The target is a bacterial anti-sigma factor antagonist.

Target sequence: MEIISSQFKHCDVVKVVGRLDSSTAPALIDQLNKITDENRYKIVMDFSELTFISSAGLRVLISTLKNCKRYNRGELVLASLAPNILSVFDLAGFTVIFKIYPDVLTAVGAF

Starting minibinder sequence: SDREELIRELEGILEELEDGGNPLSAFYRLVEVILDDEEERKQARQALEAYDELDDEDFDKVFRPQARFIRRLIERYRRQ

Modelled complex:
Amino acid sequence: MEIISSQFKHCDVVKVVGRLDSSTAPALIDQLNKITDENRYKIVMDFSELTFISSAGLRVLISTLKNCKRYNRGELVLASLAPNILSVFDLAGFTVIFKIYPDVLTAVGAF
Amino acid sequence: SDREELIRELEGILEELEDGGNPLSAFYRLVEVILDDEEERKQARQALEAYDELDDEDFDKVFRPQARFIRRLIERYRRQ
């Protein structure tokens, strides 16, 4: 797994390449905490190369979303989910919780 | 037929939800019934395992439309 973080004027983009599971979730926690510890709460997850996400990874996303939304400071949004993962998110009801965009540019533009 | 069996299973899940059953149990059953790709089922089970991270408000949002979704799915399968 690889994590690539880019800071833009209005948000941060965090790309995850490969599998996000219990062995790799701590690295994502560390990266997201670096962003929120600097009082930046507008985050786009670029999932264009995400192949799998475990419950450990989902817990990181849910927890960070709640942190970002506190006091109306921002939001964590998802972009570029593969169709097979998106359909599972829809079945599980996560499309109600997360704002999901077809691509990173659209997600960045929504901030 | 396999479709009739699928409809019967979905009707059972719907009845459980409408009788005040455990919505998480209903989601686990739904995953096994409607997903036929093992990789998708694995992904779905991971999503369901993460539900304990949801606060009460988000948990209600996730499950509120569940019965309506299952009803529409049953109607779709009946028309095929």
């Amino acid at each position: 797994m690889e994590i690539i973080s880019s800071q833009f004027k209005h948000c941060d983009v965090v790309k995850v390449v490969g599998r996000l599971d219990s062995s790799t979730a701590p690295a994502l926690i560390d990266q997201l905490n670096k962003i929120t510890d600097e009082n930046r709460y507008k985050i786009v997850m670029d999932f264009s190369e995400l192949t799998f996400i475990s419950s450990a990874g989902l817990r990181v996303l849910i927890s960070t979303l709640k942190n970002c939304k506190r006091y109306n400071r921002g939001e964590l949004v998802l972009a570029s989910l593969a169709p097979n993962i998106l359909s599972v998110f829809d079945l599980a009801g996560f499309t109600v919780i997360f704002k999901i965009y077809p691509d990173v540019l659209t997600a960045v533009g929504a901030f | 037929s396999d479709r009739e069996e699928l409809i019967r299973e979905l009707e059972g899940i719907l009845e459980e939800l409408e009788d005040g059953g455990n919505p998480l149990s209903a989601f686990y059953r739904l995953v096994e019934v409607i997903l036929d790709d093992e990789e998708e089922r694995k992904q779905a089970r991971q999503a369901l395992e993460a539900y304990d991270e949801l606060d009460d408000e988000d948990f209600d949002k996730v499950f509120r439309p569940q019965a309506r979704f299952i009803r529409r799915l049953i109607e779709r399968y009946r028309r095929q």

All structures and outcomes here are computed predictions, and none has been tested by experiment.

## Mutant 1: E49K + L54I

The E49K + L54I mutant, set against the starting design as our reference, is predicted to be a far weaker binder. Binder E49, in helix 3, hydrogen-bonds to target S55, while the binder's loop residue L54 rests against target I62 and I97. The mutant cannot be placed reliably on the target, so we cannot tell whether the reversed charge or the altered branching is responsible. Neither is kept.

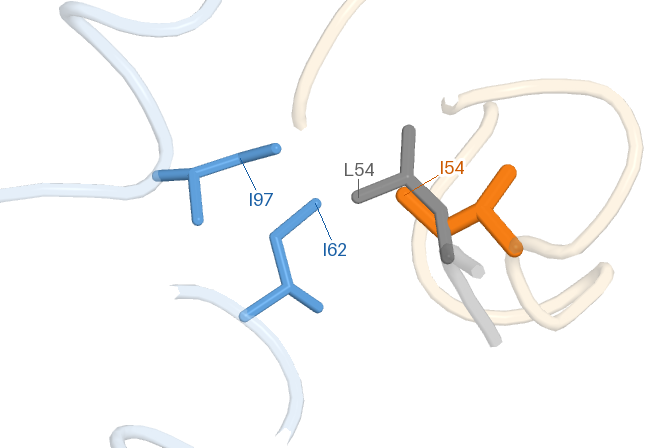
L54I beside target I62 and I97, with the old side chain gray, the new one orange and target residues blue. Dashes in these pictures mark polar contacts in a single prediction; the description keeps to bonds found in a majority of the models.

## Mutant 2: E40Q + K61Y

It seems from the prediction that E40Q + K61Y binds far less strongly than the reference. Binder E40 only grazes target N84, S87 and V88, and binder K61 grazes target V96. Such faint contacts do not explain the loss, and the mutant has no dependable bound structure. We keep the starting design.

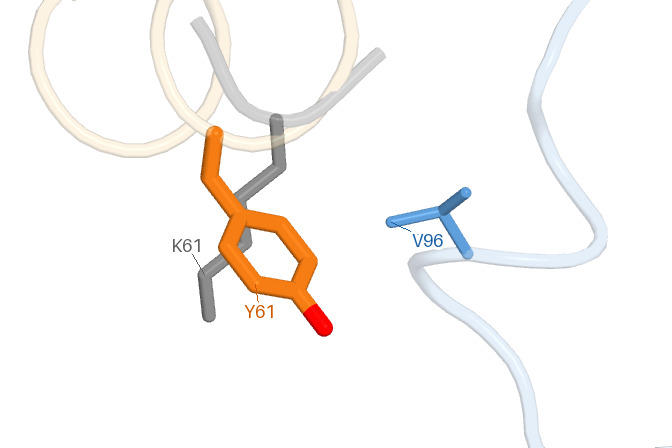
K61Y near target V96, with the mutant laid onto the reference's pose.

## Mutant 3: Q46D + A47V + Y77L

With Q46D + A47V + Y77L, predicted binding is essentially unaffected. Aspartate preserves glutamine's hydrogen bonds to target S55, and valine extends alanine's contact with target F94 to L58 and V88. Binder position 77 stays off the interface. Meanwhile binder Q43 loses packing against target I53 and V88, which may offset the gains. The reference stands.

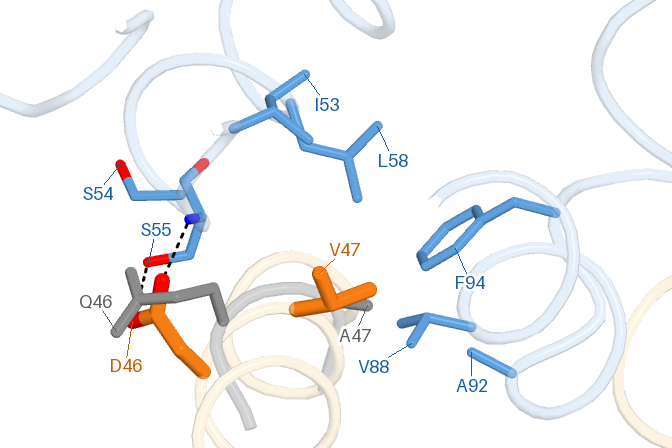
Q46D and A47V among target I53, S54, S55, L58, V88, A92 and F94.

## Mutant 4: Q43H + P65H

The Q43H + P65H mutant's modelled grip on the target is tighter than before. Like glutamine, binder H43 touches target F52 and V88 and hydrogen-bonds to the I53 backbone. Binder H65 reaches target V96, where proline had no lasting contact, and neighbouring binder Q66 gains a hydrogen bond to the target's L91 backbone. Removing proline may also steady helix 4, though neither substitution is tested alone. This mutant becomes the reference.

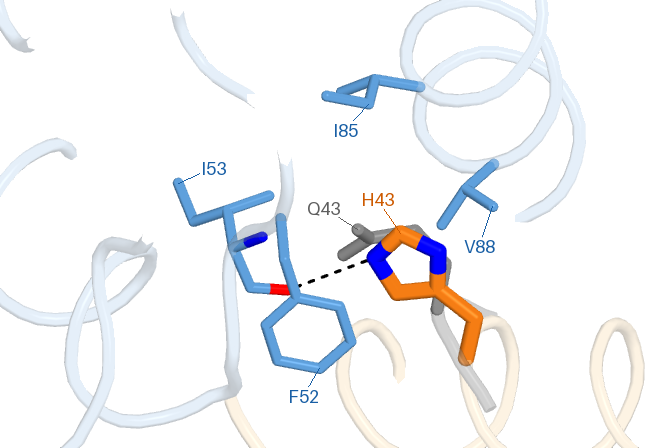
Q43H with target F52, I53, I85 and V88.

## Mutant 5: Q46A + E53A + H65F

Set against the reference, Q46A + E53A + H65F is a weaker predicted binder. The alanines retain their packing, but binder position 46 loses its hydrogen bond to the target's S55 backbone, and the backbone at binder position 53 loses its bond to target K66. Phenylalanine keeps target V96 and adds G93, which apparently does not make up for the polar losses. None is retained.

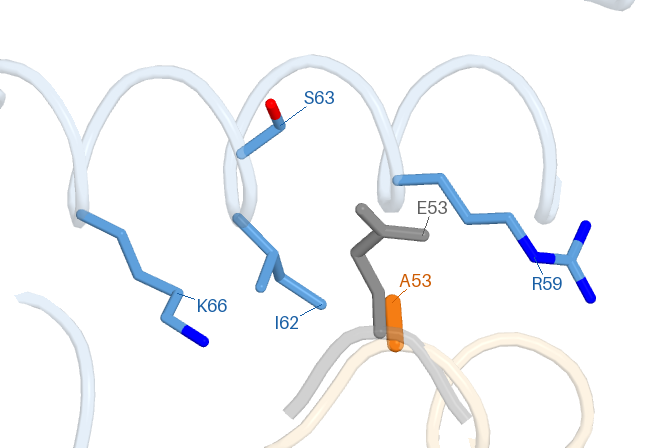
E53A with target R59, I62, S63 and K66.

## Mutant 6: A50L + Q66H

The A50L + Q66H mutant appears, as modelled, to bind far less strongly than the reference. Histidine preserves the hydrogen bond to the target's L91 backbone. Where binder A50 touches target L58, leucine also meets S55, R59, I62 and F94, yet binder H43 loses its hold on target I53 and V88. The larger side chain may wedge helix 3 out of position, so more contact need not mean a better fit. The reference stays.

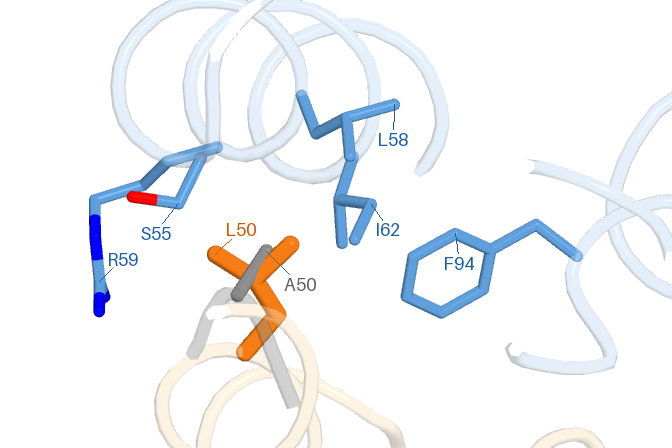
A50L amid target S55, L58, R59, I62 and F94.

## Mutant 7: H43L + L54P

With H43L + L54P, predicted binding suffers greatly. Binder L43 finds nonpolar partners in target I53, I85 and V88, but its side chain cannot replace histidine's hydrogen bond to the I53 backbone. In the binder's loop, proline gives up leucine's contacts with target I62, F94 and I97. Either loss could be costly, and both substitutions are dropped.

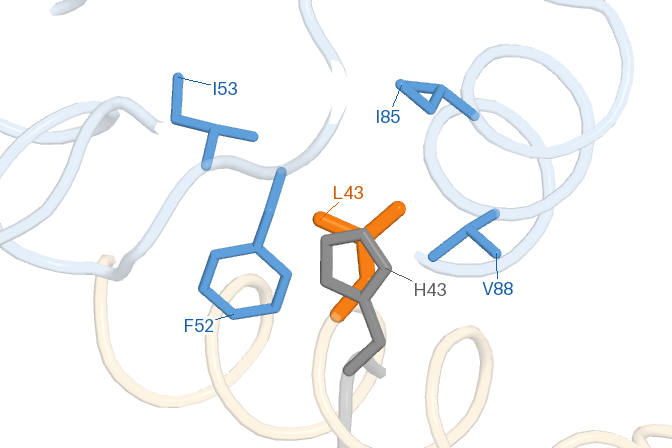
H43L beside target F52, I53, I85 and V88.

## Mutant 8: A50M + V62T

The computed grip of A50M + V62T is far looser than before. In the reference, binder A50 lies against target L58, and binder V62 against target G93 and I97. No trustworthy arrangement emerges for the mutant. We can only infer that methionine crowds a tight space, as leucine may have done, or that threonine's hydroxyl suits a nonpolar patch poorly. Neither goes forward.

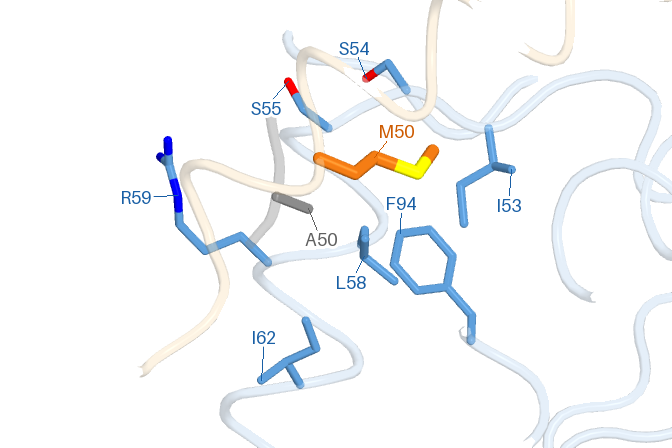
A50M surrounded by target I53, S54, S55, L58, R59, I62 and F94.

## Mutant 9: P23K + Q46D

The P23K + Q46D mutant, set against the reference, is a stronger predicted binder. Here binder Q46 hydrogen-bonds only to the backbone of target S55, whereas aspartate bonds to the side chain too. A short carboxylate plausibly suits this spot at the start of a target helix. However, Q46D brought no net gain within mutant 3, and binder position 23, with no stable target contact before or after, could act through the fold. Both enter the reference.

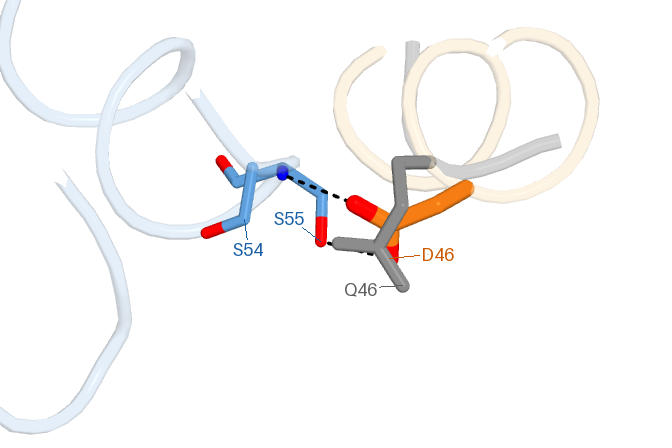
Q46D next to target S54 and S55.

## Mutant 10: L48I + D58E

It seems that L48I + D58E binds about as strongly as the reference in the prediction. Glutamate keeps aspartate's contact with target I97 and adds a salt bridge to target K66, while isoleucine largely gives up leucine's contact with target A92. These effects may cancel, or both may be small. The reference is unchanged.

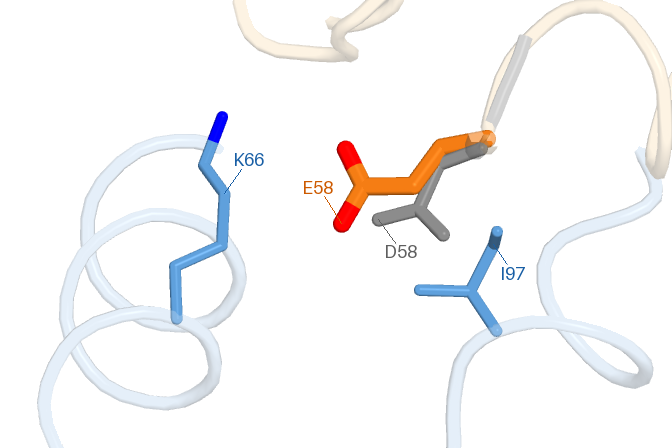
D58E with target K66 and I97.

## Mutant 11: L30A + E53V + V62Y

With L30A + E53V + V62Y, modelled binding suffers badly. Shortening binder L30 removes its contact with target L91, while binder V53 preserves glutamate's contacts. At binder position 62, tyrosine leaves target I97 for A92 and F94, and binder Y51 loses its packing and hydrogen bond with that same A92. The new ring may be displacing an existing one. All three are discarded.

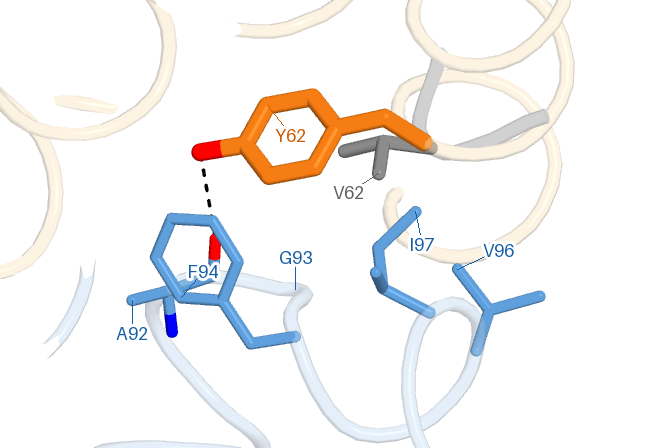
V62Y among target A92, G93, F94, V96 and I97.

## Mutant 12: L30G + D46P + L54I

The predicted grip of L30G + D46P + L54I is much looser than before. Glycine scarcely reaches target L91, proline forfeits aspartate's hydrogen bonds to target S55, and isoleucine trades target I62 for F94. Glycine and proline can also destabilize helices, so there are several plausible causes that we cannot separate. We keep the reference.

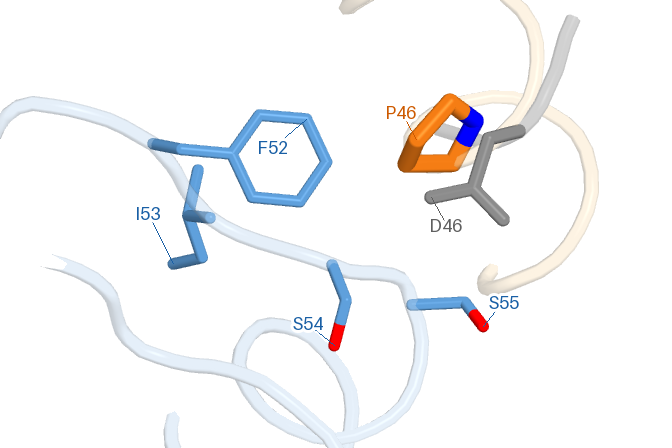
D46P beside target F52, I53, S54 and S55.

## Mutant 13: A47V + E49Q

Set against the reference, A47V + E49Q is predicted to be an equivalent binder. Valine settles against target L58, V88 and F94, which alanine only brushes, yet no net benefit follows. Binder position 49 hydrogen-bonds to target R59 through its own backbone, which glutamine supplies just as glutamate does. The pair is not adopted.

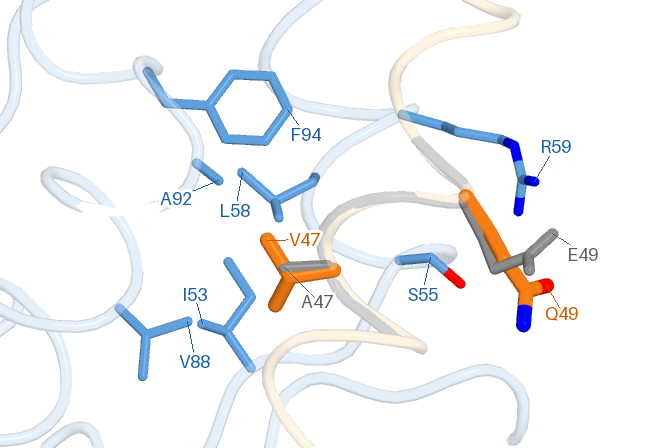
A47V and E49Q with target I53, S55, L58, R59, V88, A92 and F94.

## Mutant 14: I34L + A47D

The I34L + A47D mutant seems, by computation, to bind far less strongly than the reference. Leucine loses most of isoleucine's contact with target L91. Aspartate presses against target L58, in the nonpolar patch that alanine bordered. Since valine is tolerated here, the cost of burying a charge is a likelier problem than size, although I34L may contribute. Neither is kept.

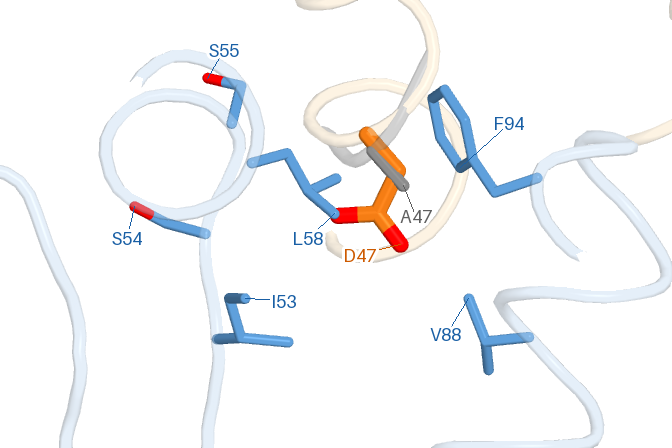
A47D facing target I53, S54, S55, L58, V88 and F94.

## Mutant 15: F27Q + A44M + A47V

With F27Q + A44M + A47V, predicted binding improves. Binder F27 has no consistent target contact, but glutamine hydrogen-bonds to the target's L91 backbone. Binder A44 only skims target V88 and L91, whereas the long, flexible methionine lies against both and A92. Valine meets target L58 and V88. Because A47V appeared in two neutral mutants, the gain may owe more to its companions, though none is isolated. All three join the reference.

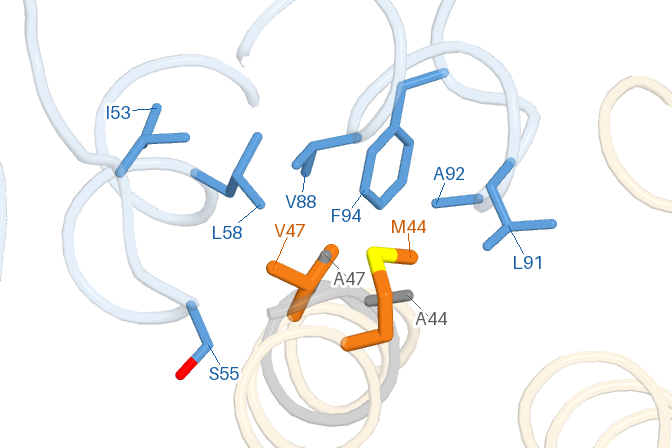
A47V and A44M with target I53, S55, L58, V88, L91, A92 and F94.

## Mutant 16: G12E + E49Q

The expected grip of G12E + E49Q is no tighter or looser than before. Binder position 12, in helix 1, remains off the interface, and binder position 49 again keeps its backbone hydrogen bond to target R59. As in mutant 13, the negative charge there appears dispensable. The reference stands.

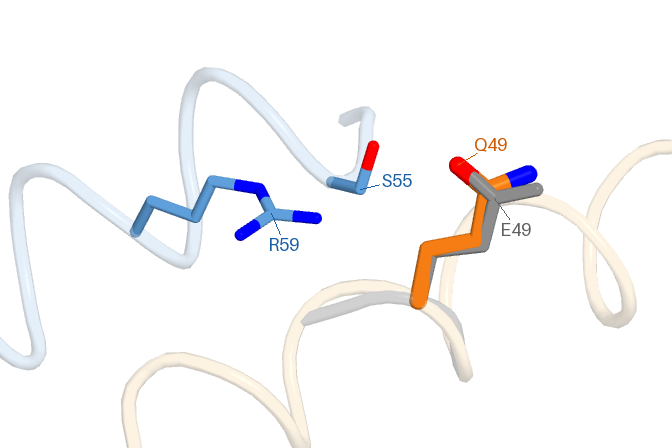
E49Q near target S55 and R59.

## Mutant 17: E39A + D58E

The E39A + D58E mutant, set against the reference, is an equivalent binder in the prediction. Neither residue at binder position 39 engages the target steadily. Binder E58 retains contact with target I97 and again adds a salt bridge to K66 without net gain, perhaps because water competes for these charges. Neither is carried forward.

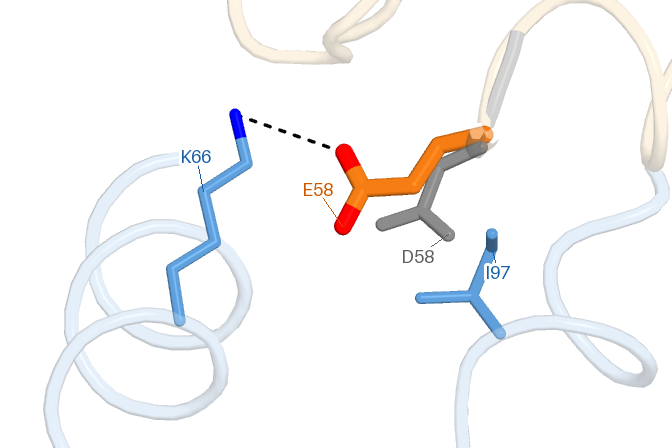
D58E alongside target K66 and I97.

## What the target wants

The best design is mutant 15, which carries P23K + F27Q + Q43H + A44M + Q46D + A47V + P65H and is predicted to bind far more strongly than the starting design.

Final sequence: SDREELIRELEGILEELEDGGNKLSAQYRLVEVILDDEEERKHMRDVLEAYDELDDEDFDKVFRHQARFIRRLIERYRRQ

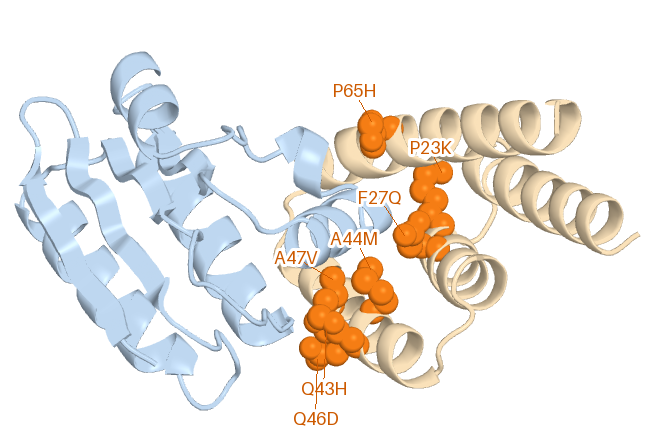
The whole final complex, with the target pale blue, the binder pale orange and side chains that differ from the start as orange spheres.

The predictions favor nonpolar side chains over the target's hydrophobic face. Binder L30, I34, L35 and M44 gather around target L91, while binder V47 and A50 meet target L58. Binder L48 and Y51 cover target A92, and binder L54 and V62 together span target I62, F94, V96 and I97.

They also favor polar groups that reach the target's backbone: on the binder, histidine at 43 for target I53, aspartate at 46 for S55, tyrosine at 51 for A92, and glutamines at 27 and 66 for L91. Binder H65 adds contact with target V96, and binder D52 pairs with target R59, while an extra salt bridge from binder position 58 shows no benefit.

Because substitutions always come in combination, the cautions are inferences. The predictions favor binders that keep position 50 small, 47 small and nonpolar, leucine at 30 and 54, and valine at 62. They disfavor bulk at 50, charge at 47, and side chains at 43 or 46 that cannot form hydrogen bonds.